A leucine on the face of a helix, flanked by a histidine, small side chains and several arginines, marked the centre of this binding site. The target was a RusA-like resolvase from Actinoplanes, or possibly one domain of it.

Target sequence: MTAATGTRTWVLRFPAPAEWLSANKRYKRRPDVAIRAWRQATALHARSAQLPRDLQQISVYATLHFTNDRRRDAHNYMAVVKCCVDGLVDYGLIPDDRREHLLWTAITEGDKVPAGPLKALGEIELRIVAEAS

Starting minibinder, 64 residues: SNNGGPLTEAEFKEALEIIHILVSLQQEIDLRMPYKGDPKTREEIEELRKQYDEADQRYDETLN

A model of the two together, with the target as the first chain:
């Protein structure tokens, strides 16, 4: 195996489709529609980008791009990453999100992005790394 | 499964717009839920739920 063929990387980057899901936010009821929006948008973007299917192992590195300078702990937004991974599973990138298929997830905060016409909530970048089996 | 070939640009745009509509409709429902004791407010919630269900069905049909 040449070094270039052992590891593959894809990048999805798209506007937040709904509010950011934060561990610090109190919800009067479960934010099912936001959860679903993150999941559905990820699946759509995976399909639009024609990501492969039936990979055996991946890692997902999420970068959150907010629209303001408010200080945030990116780890409070892991629910967003979970929703996005569920979307990748829906697409068929991996069979499920159990440990044998989802090796690692990570989250960090990236540079700010300007607010868009839809009163942008920011953007997410998902860097997906396929592991050689 | 419904994971056929690539989406057309029109299908992709339609599906993303429907996601936005679903989120917006739920926000309108959530704003009204604390006041659901009022019969007029309950009627508004029911209409919004109907629109939500219709949009949800459109989403499934778009991705068929």

That leucine, target L44, was surrounded by F12, A15 and L16 from the binder's first helix and by Y59 and L63 from its second. Further along, binder D30 and D56 formed salt bridges with target R29 and R36, respectively. All structures and outcomes here came from comparing computed predictions, not from measurements. Each variant was made by substituting binder residues in the best design so far, called the template.

The variant with N3->I, V23->I and Y59->H was flagged for a large predicted loss of affinity. In the template, N3 in the leading loop had rested on target R53, V23 in the first helix on target A18 and V33, and Y59 on target Q40 and L44. The variant could not be placed reliably, so its contacts were unknown and no single substitution could be blamed.

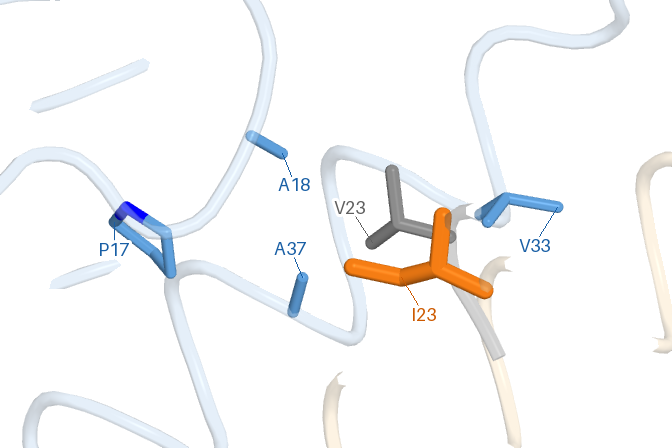
V23->I beside target P17, A18, V33 and A37, with the old side chain in gray, the new one in orange and target residues in blue. Throughout, dashed lines are the polar contacts of just the one model drawn; the text follows the consensus of the predictions, so the two can differ.

The interaction made by the L22->Q variant was predicted to gain strength over the template. This first-helix leucine had only grazed target V33 and Q40, and glutamine grazed target R36 as well. A polar amide may have suited a rim position near an arginine and a glutamine, although such light contacts explained little. The variant became the template.

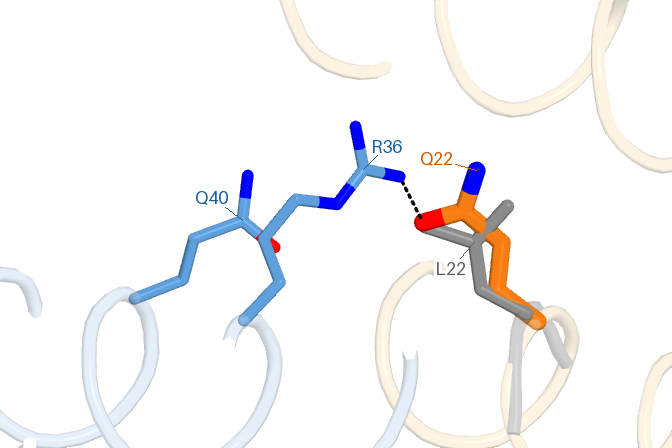
L22->Q with target R36 and Q40.

When F12->Y was applied, modelled binding weakened sharply. Phenylalanine had lain against target L44, H45 and S48, and tyrosine kept those contacts while adding a hydrogen bond to H45. Elsewhere, binder N2 gained a backbone hydrogen bond with target R47, but binder Y59 came away from target L44. Accommodating the hydroxyl may have disturbed packing that was worth more than the new bonds.

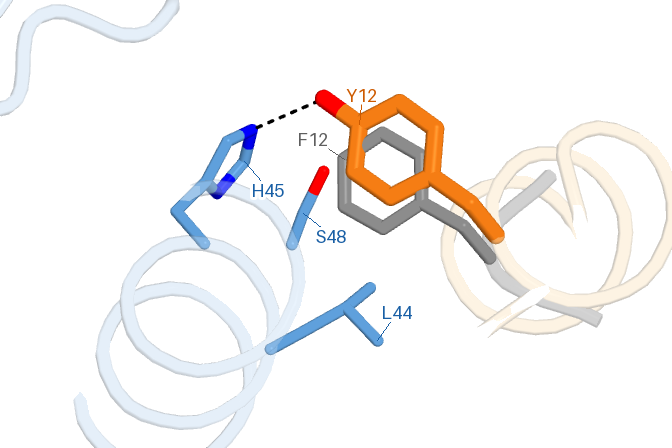
F12->Y with target L44, H45 and S48.

With F12->Q, the predicted complex seemed more loosely bound. Glutamine still touched target L44 and S48 and hydrogen-bonded to the L44 backbone, and binder L16 picked up target A41. However, the packing between position 12 and target H45 was gone. A flexible amide was probably a poor replacement for a broad nonpolar ring, and F12 stayed.

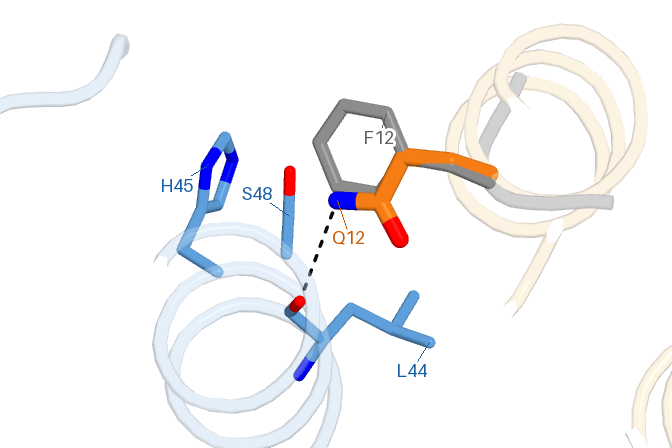
F12->Q with target L44, H45 and S48.

N3->K was flagged as making little difference to predicted affinity. In the current template this loop asparagine had no lasting contact, and lysine merely brushed target R47. The added positive charge apparently sat too far out to matter, and it was not kept.

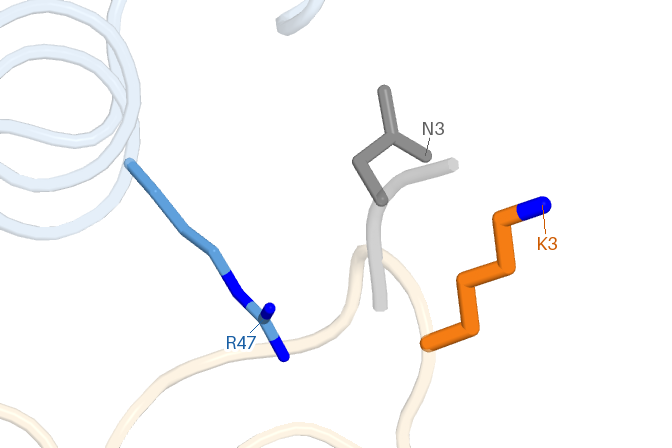
N3->K near target R47, with the old binder laid onto the new pose.

The S1->H variant kept roughly the computed binding strength of the template. Serine at the binder's N-terminus had skimmed target D90 and Y91, whereas histidine found no regular partner. Those faint contacts seemed dispensable, and the template was unchanged.

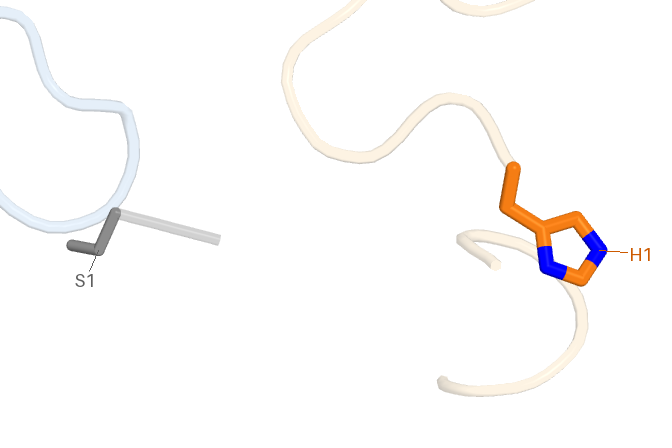
S1->H, with the old binder laid onto the new pose and no target residue close enough to draw.

When I19->E was applied, the hold on the target was expected to weaken greatly. From the middle of the first helix, isoleucine had nestled against target A37, Q40 and A41. No dependable binding arrangement emerged with glutamate. Alanine side chains offer a carboxylate no partner, so the cost of burying a charge was a likely cause, despite the arginines around the site.

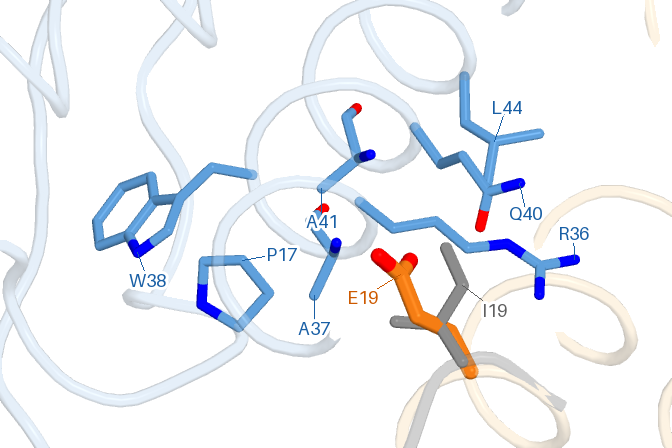
I19->E among target P17, R36, A37, W38, Q40, A41 and L44.

With L7->V, the modelled complex looked less tightly bound. Leucine in the leading loop had leaned on target R47. Valine touched both R47 and its neighbour S48, but binder Y59 lost its packing against target L44. The shorter, branched side chain may have changed how the binder sat, at a cost to the centre of the interface.

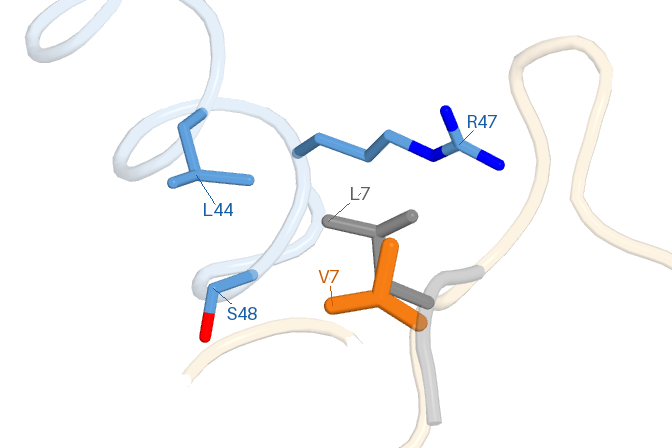
L7->V with target L44, R47 and S48.

The combination of N3->H, V23->M and Y59->M was flagged for a predicted drop in affinity. Position 3 remained free of stable contacts. M23 spread from target A18 onto V33, A34 and A37, while M59 only brushed target Q40, where tyrosine had covered both Q40 and L44. Binder L16 also left target L44. Uncovering that leucine may have outweighed the wider reach at position 23, though the effects were not separated.

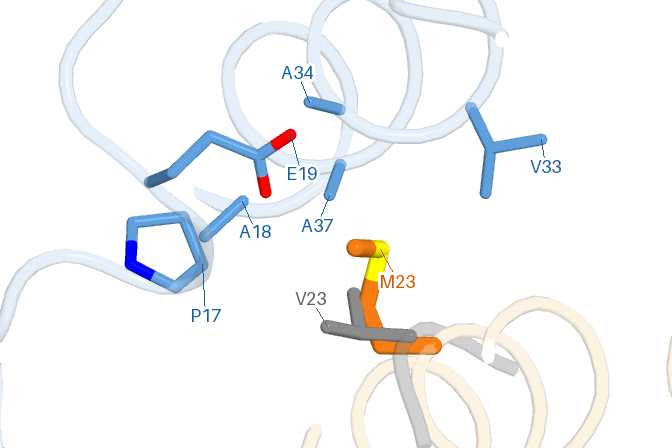
V23->M with target P17, A18, E19, V33, A34 and A37.

The interaction made by the N3->G variant was computed to be about as strong as the template's. Asparagine had held no steady contact, and glycine came just within reach of target R47. As with lysine, the result suggested that this side chain contributed little. The template kept N3.

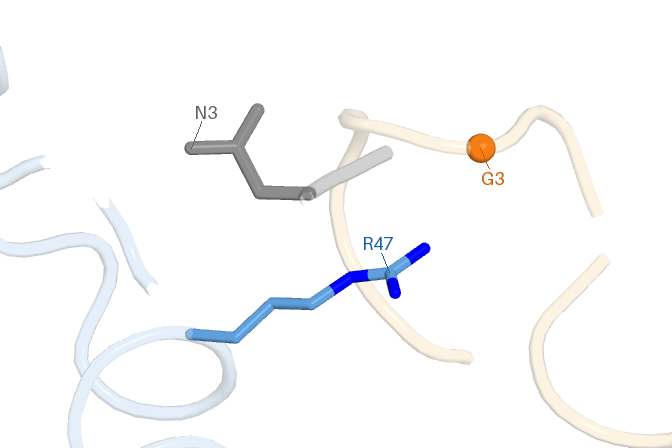
N3->G near target R47, with the old binder superimposed on the new pose.

When L63->F was applied, predicted binding weakened. Near the end of the second helix, leucine had packed against target L44, whereas phenylalanine made only glancing contact with target R47. The ring was presumably too bulky for the leucine's place and found nothing substantial in exchange.

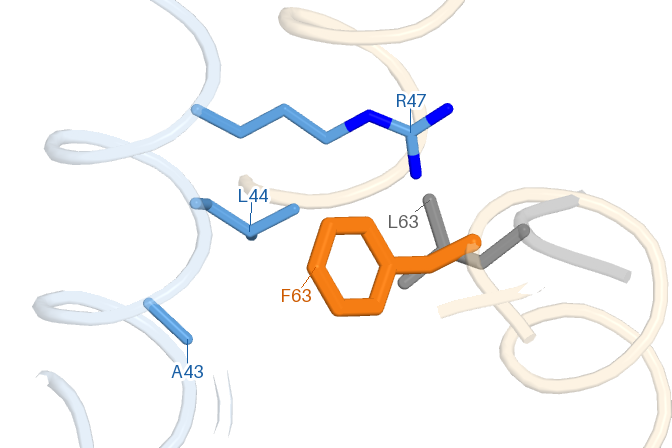
L63->F with target A43, L44 and R47.

With L16->F, Q26->M and D30->G, all in the first helix, the computed complex seemed far more loosely bound. F16 added target A41 to the leucine's contacts with L44 and H45, and M26 added target R30 while keeping V33. G30, however, lost the packing and backbone hydrogen bond that aspartate had made with target R29 in this template. That loss, glycine's tendency to destabilize helices or crowding by the new ring could each have contributed.

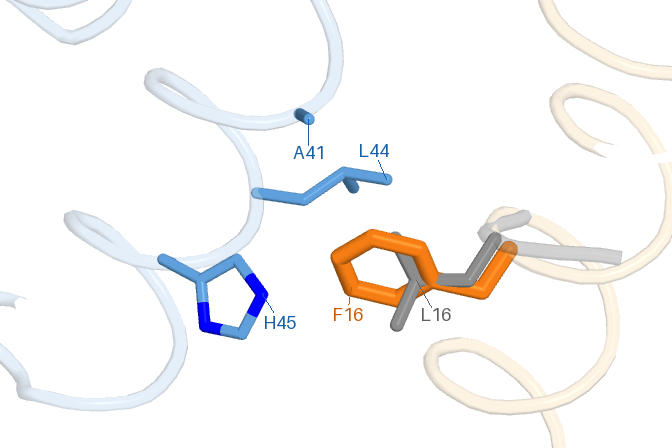
L16->F with target A41, L44 and H45.

The variant carrying F12->W, I19->L and D56->Q was flagged for a steep fall in predicted affinity. W12 kept target H45 and S48 and hydrogen-bonded to the serine, but no longer reached L44. L19 held target Q40 and A41 but lost A37, while binder L16 gained A41. On the second helix, Q56 made a hydrogen bond to target R36 in place of the salt bridge. Poorer nonpolar fit and the missing charge pair were both plausible causes.

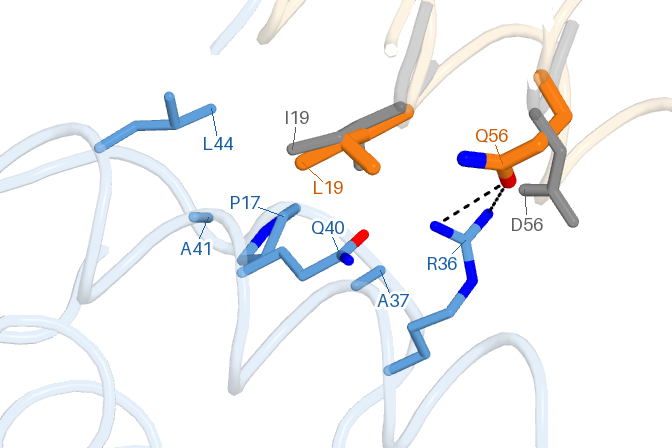
I19->L and D56->Q with target P17, R36, A37, Q40, A41 and L44.

The L63->I variant gained predicted binding strength over the template. Leucine's packing against target L44 gave way to a backbone hydrogen bond with target R47. Isoleucine's side chain cannot form such a bond, so its shape may have helped position the main chain at the helix end. Phenylalanine had also left L44, but without this compensation. The variant, carrying Q22 and I63, became the template.

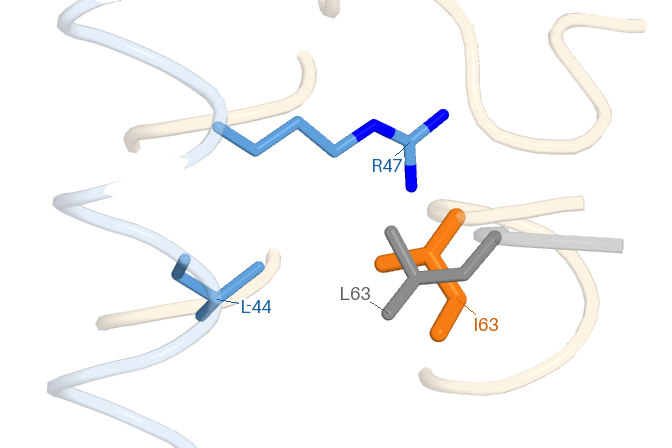
L63->I with target L44 and R47.

When K36->R, Y52->F and I63->V were applied, binding was expected to strengthen. The binder's new R36, in the loop between its helices, had no steady contact, like the lysine before it. On the second helix, F52 kept target V33 and packed against target R36, to which tyrosine had hydrogen-bonded. Binder Q22 now hydrogen-bonded to that target arginine, and V63 retained the backbone bond with target R47. Removing the hydroxyl may have freed the arginine for Q22, but no substitution was tested alone. All three entered the template.

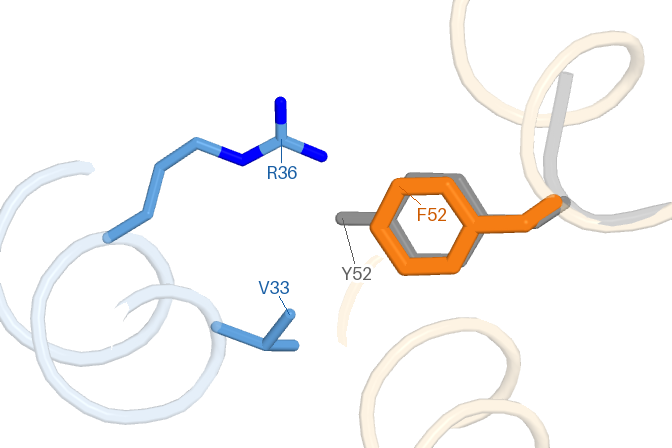
Y52->F with target V33 and R36.

With F12->W, Q26->A and Q27->N, the predicted complex seemed looser. W12 touched target L44, H45 and S48, as phenylalanine had, and A26 still met target V33. Next along the first helix, N27 gave up a faint contact with target E19. These small differences did not explain the loss, although tryptophan's bulk or alanine's smaller surface could have played a part.

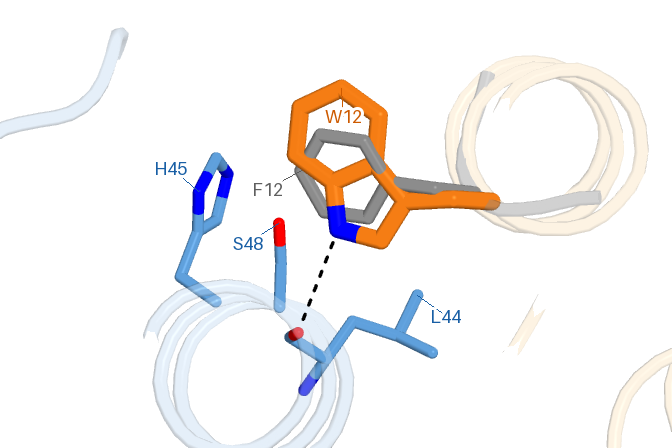
F12->W with target L44, H45 and S48.

Q26->E was flagged as roughly neutral for predicted affinity. Glutamate lay against target V33 just as glutamine had, probably through the methylene groups that both share. Its charge found no salt bridge with the nearby target arginines, and the template kept Q26.

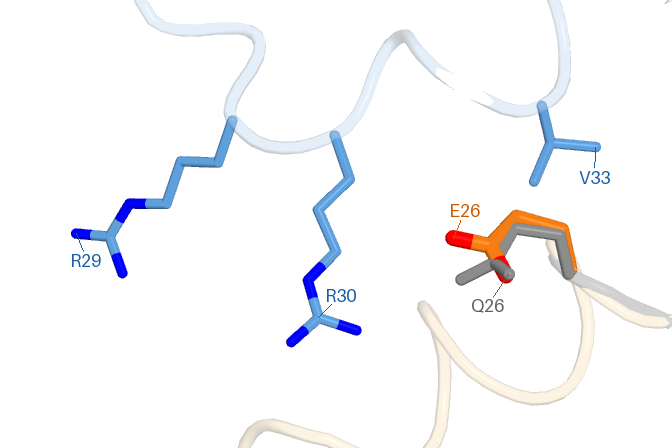
Q26->E with target R29, R30 and V33.

The best design overall carried L22->Q, K36->R, Y52->F and L63->V, the last reached by way of isoleucine. It was predicted to bind far better than the starting design, and its interface was modelled with confidence.

Final sequence: SNNGGPLTEAEFKEALEIIHIQVSLQQEIDLRMPYRGDPKTREEIEELRKQFDEADQRYDETVN

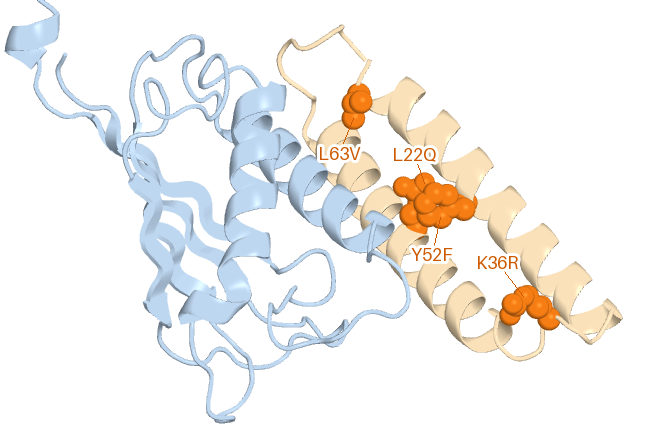
The whole final complex, with the target in pale blue, the binder in pale orange and side chains that differ from the start as orange spheres.

Taken together, the predictions favored a close-fitting nonpolar core over the target helix from A37 to S48. Binder F12, A15, L16 and Y59 enclosed target L44, and binder I19 covered target A37, Q40 and A41. Single substitutions supported phenylalanine at 12, isoleucine over a charged residue at 19, and leucine over valine at 7, beside target R47. The case for L16 and Y59 was less direct, but every variant in which either was seen to leave target L44 fared worse.

Around that core, the predictions favored partners for the target's arginines. In the best design, target R36 was met by an amide at binder position 22, a plain aromatic ring at 52 and a carboxylate at 56, while binder D30 paired with target R29. A beta-branched residue at 63 went with a backbone hydrogen bond to target R47, and the leading loop added hydrogen bonds to target R47 and R53. Binder positions 1 and 3 tolerated the single changes tried, and position 26 accepted glutamine or glutamate.

The predictions argued against polar groups at 12, a negative charge at 19 and a bulky ring at 63. Tryptophan at 12 and removal of the aspartate at 30 or 56 also looked unfavorable, though only in combination with other substitutions. Extra hydrogen bonds at position 12 never brought a predicted gain, and phenylalanine packed against target L44, H45 and S48 remained the favored arrangement.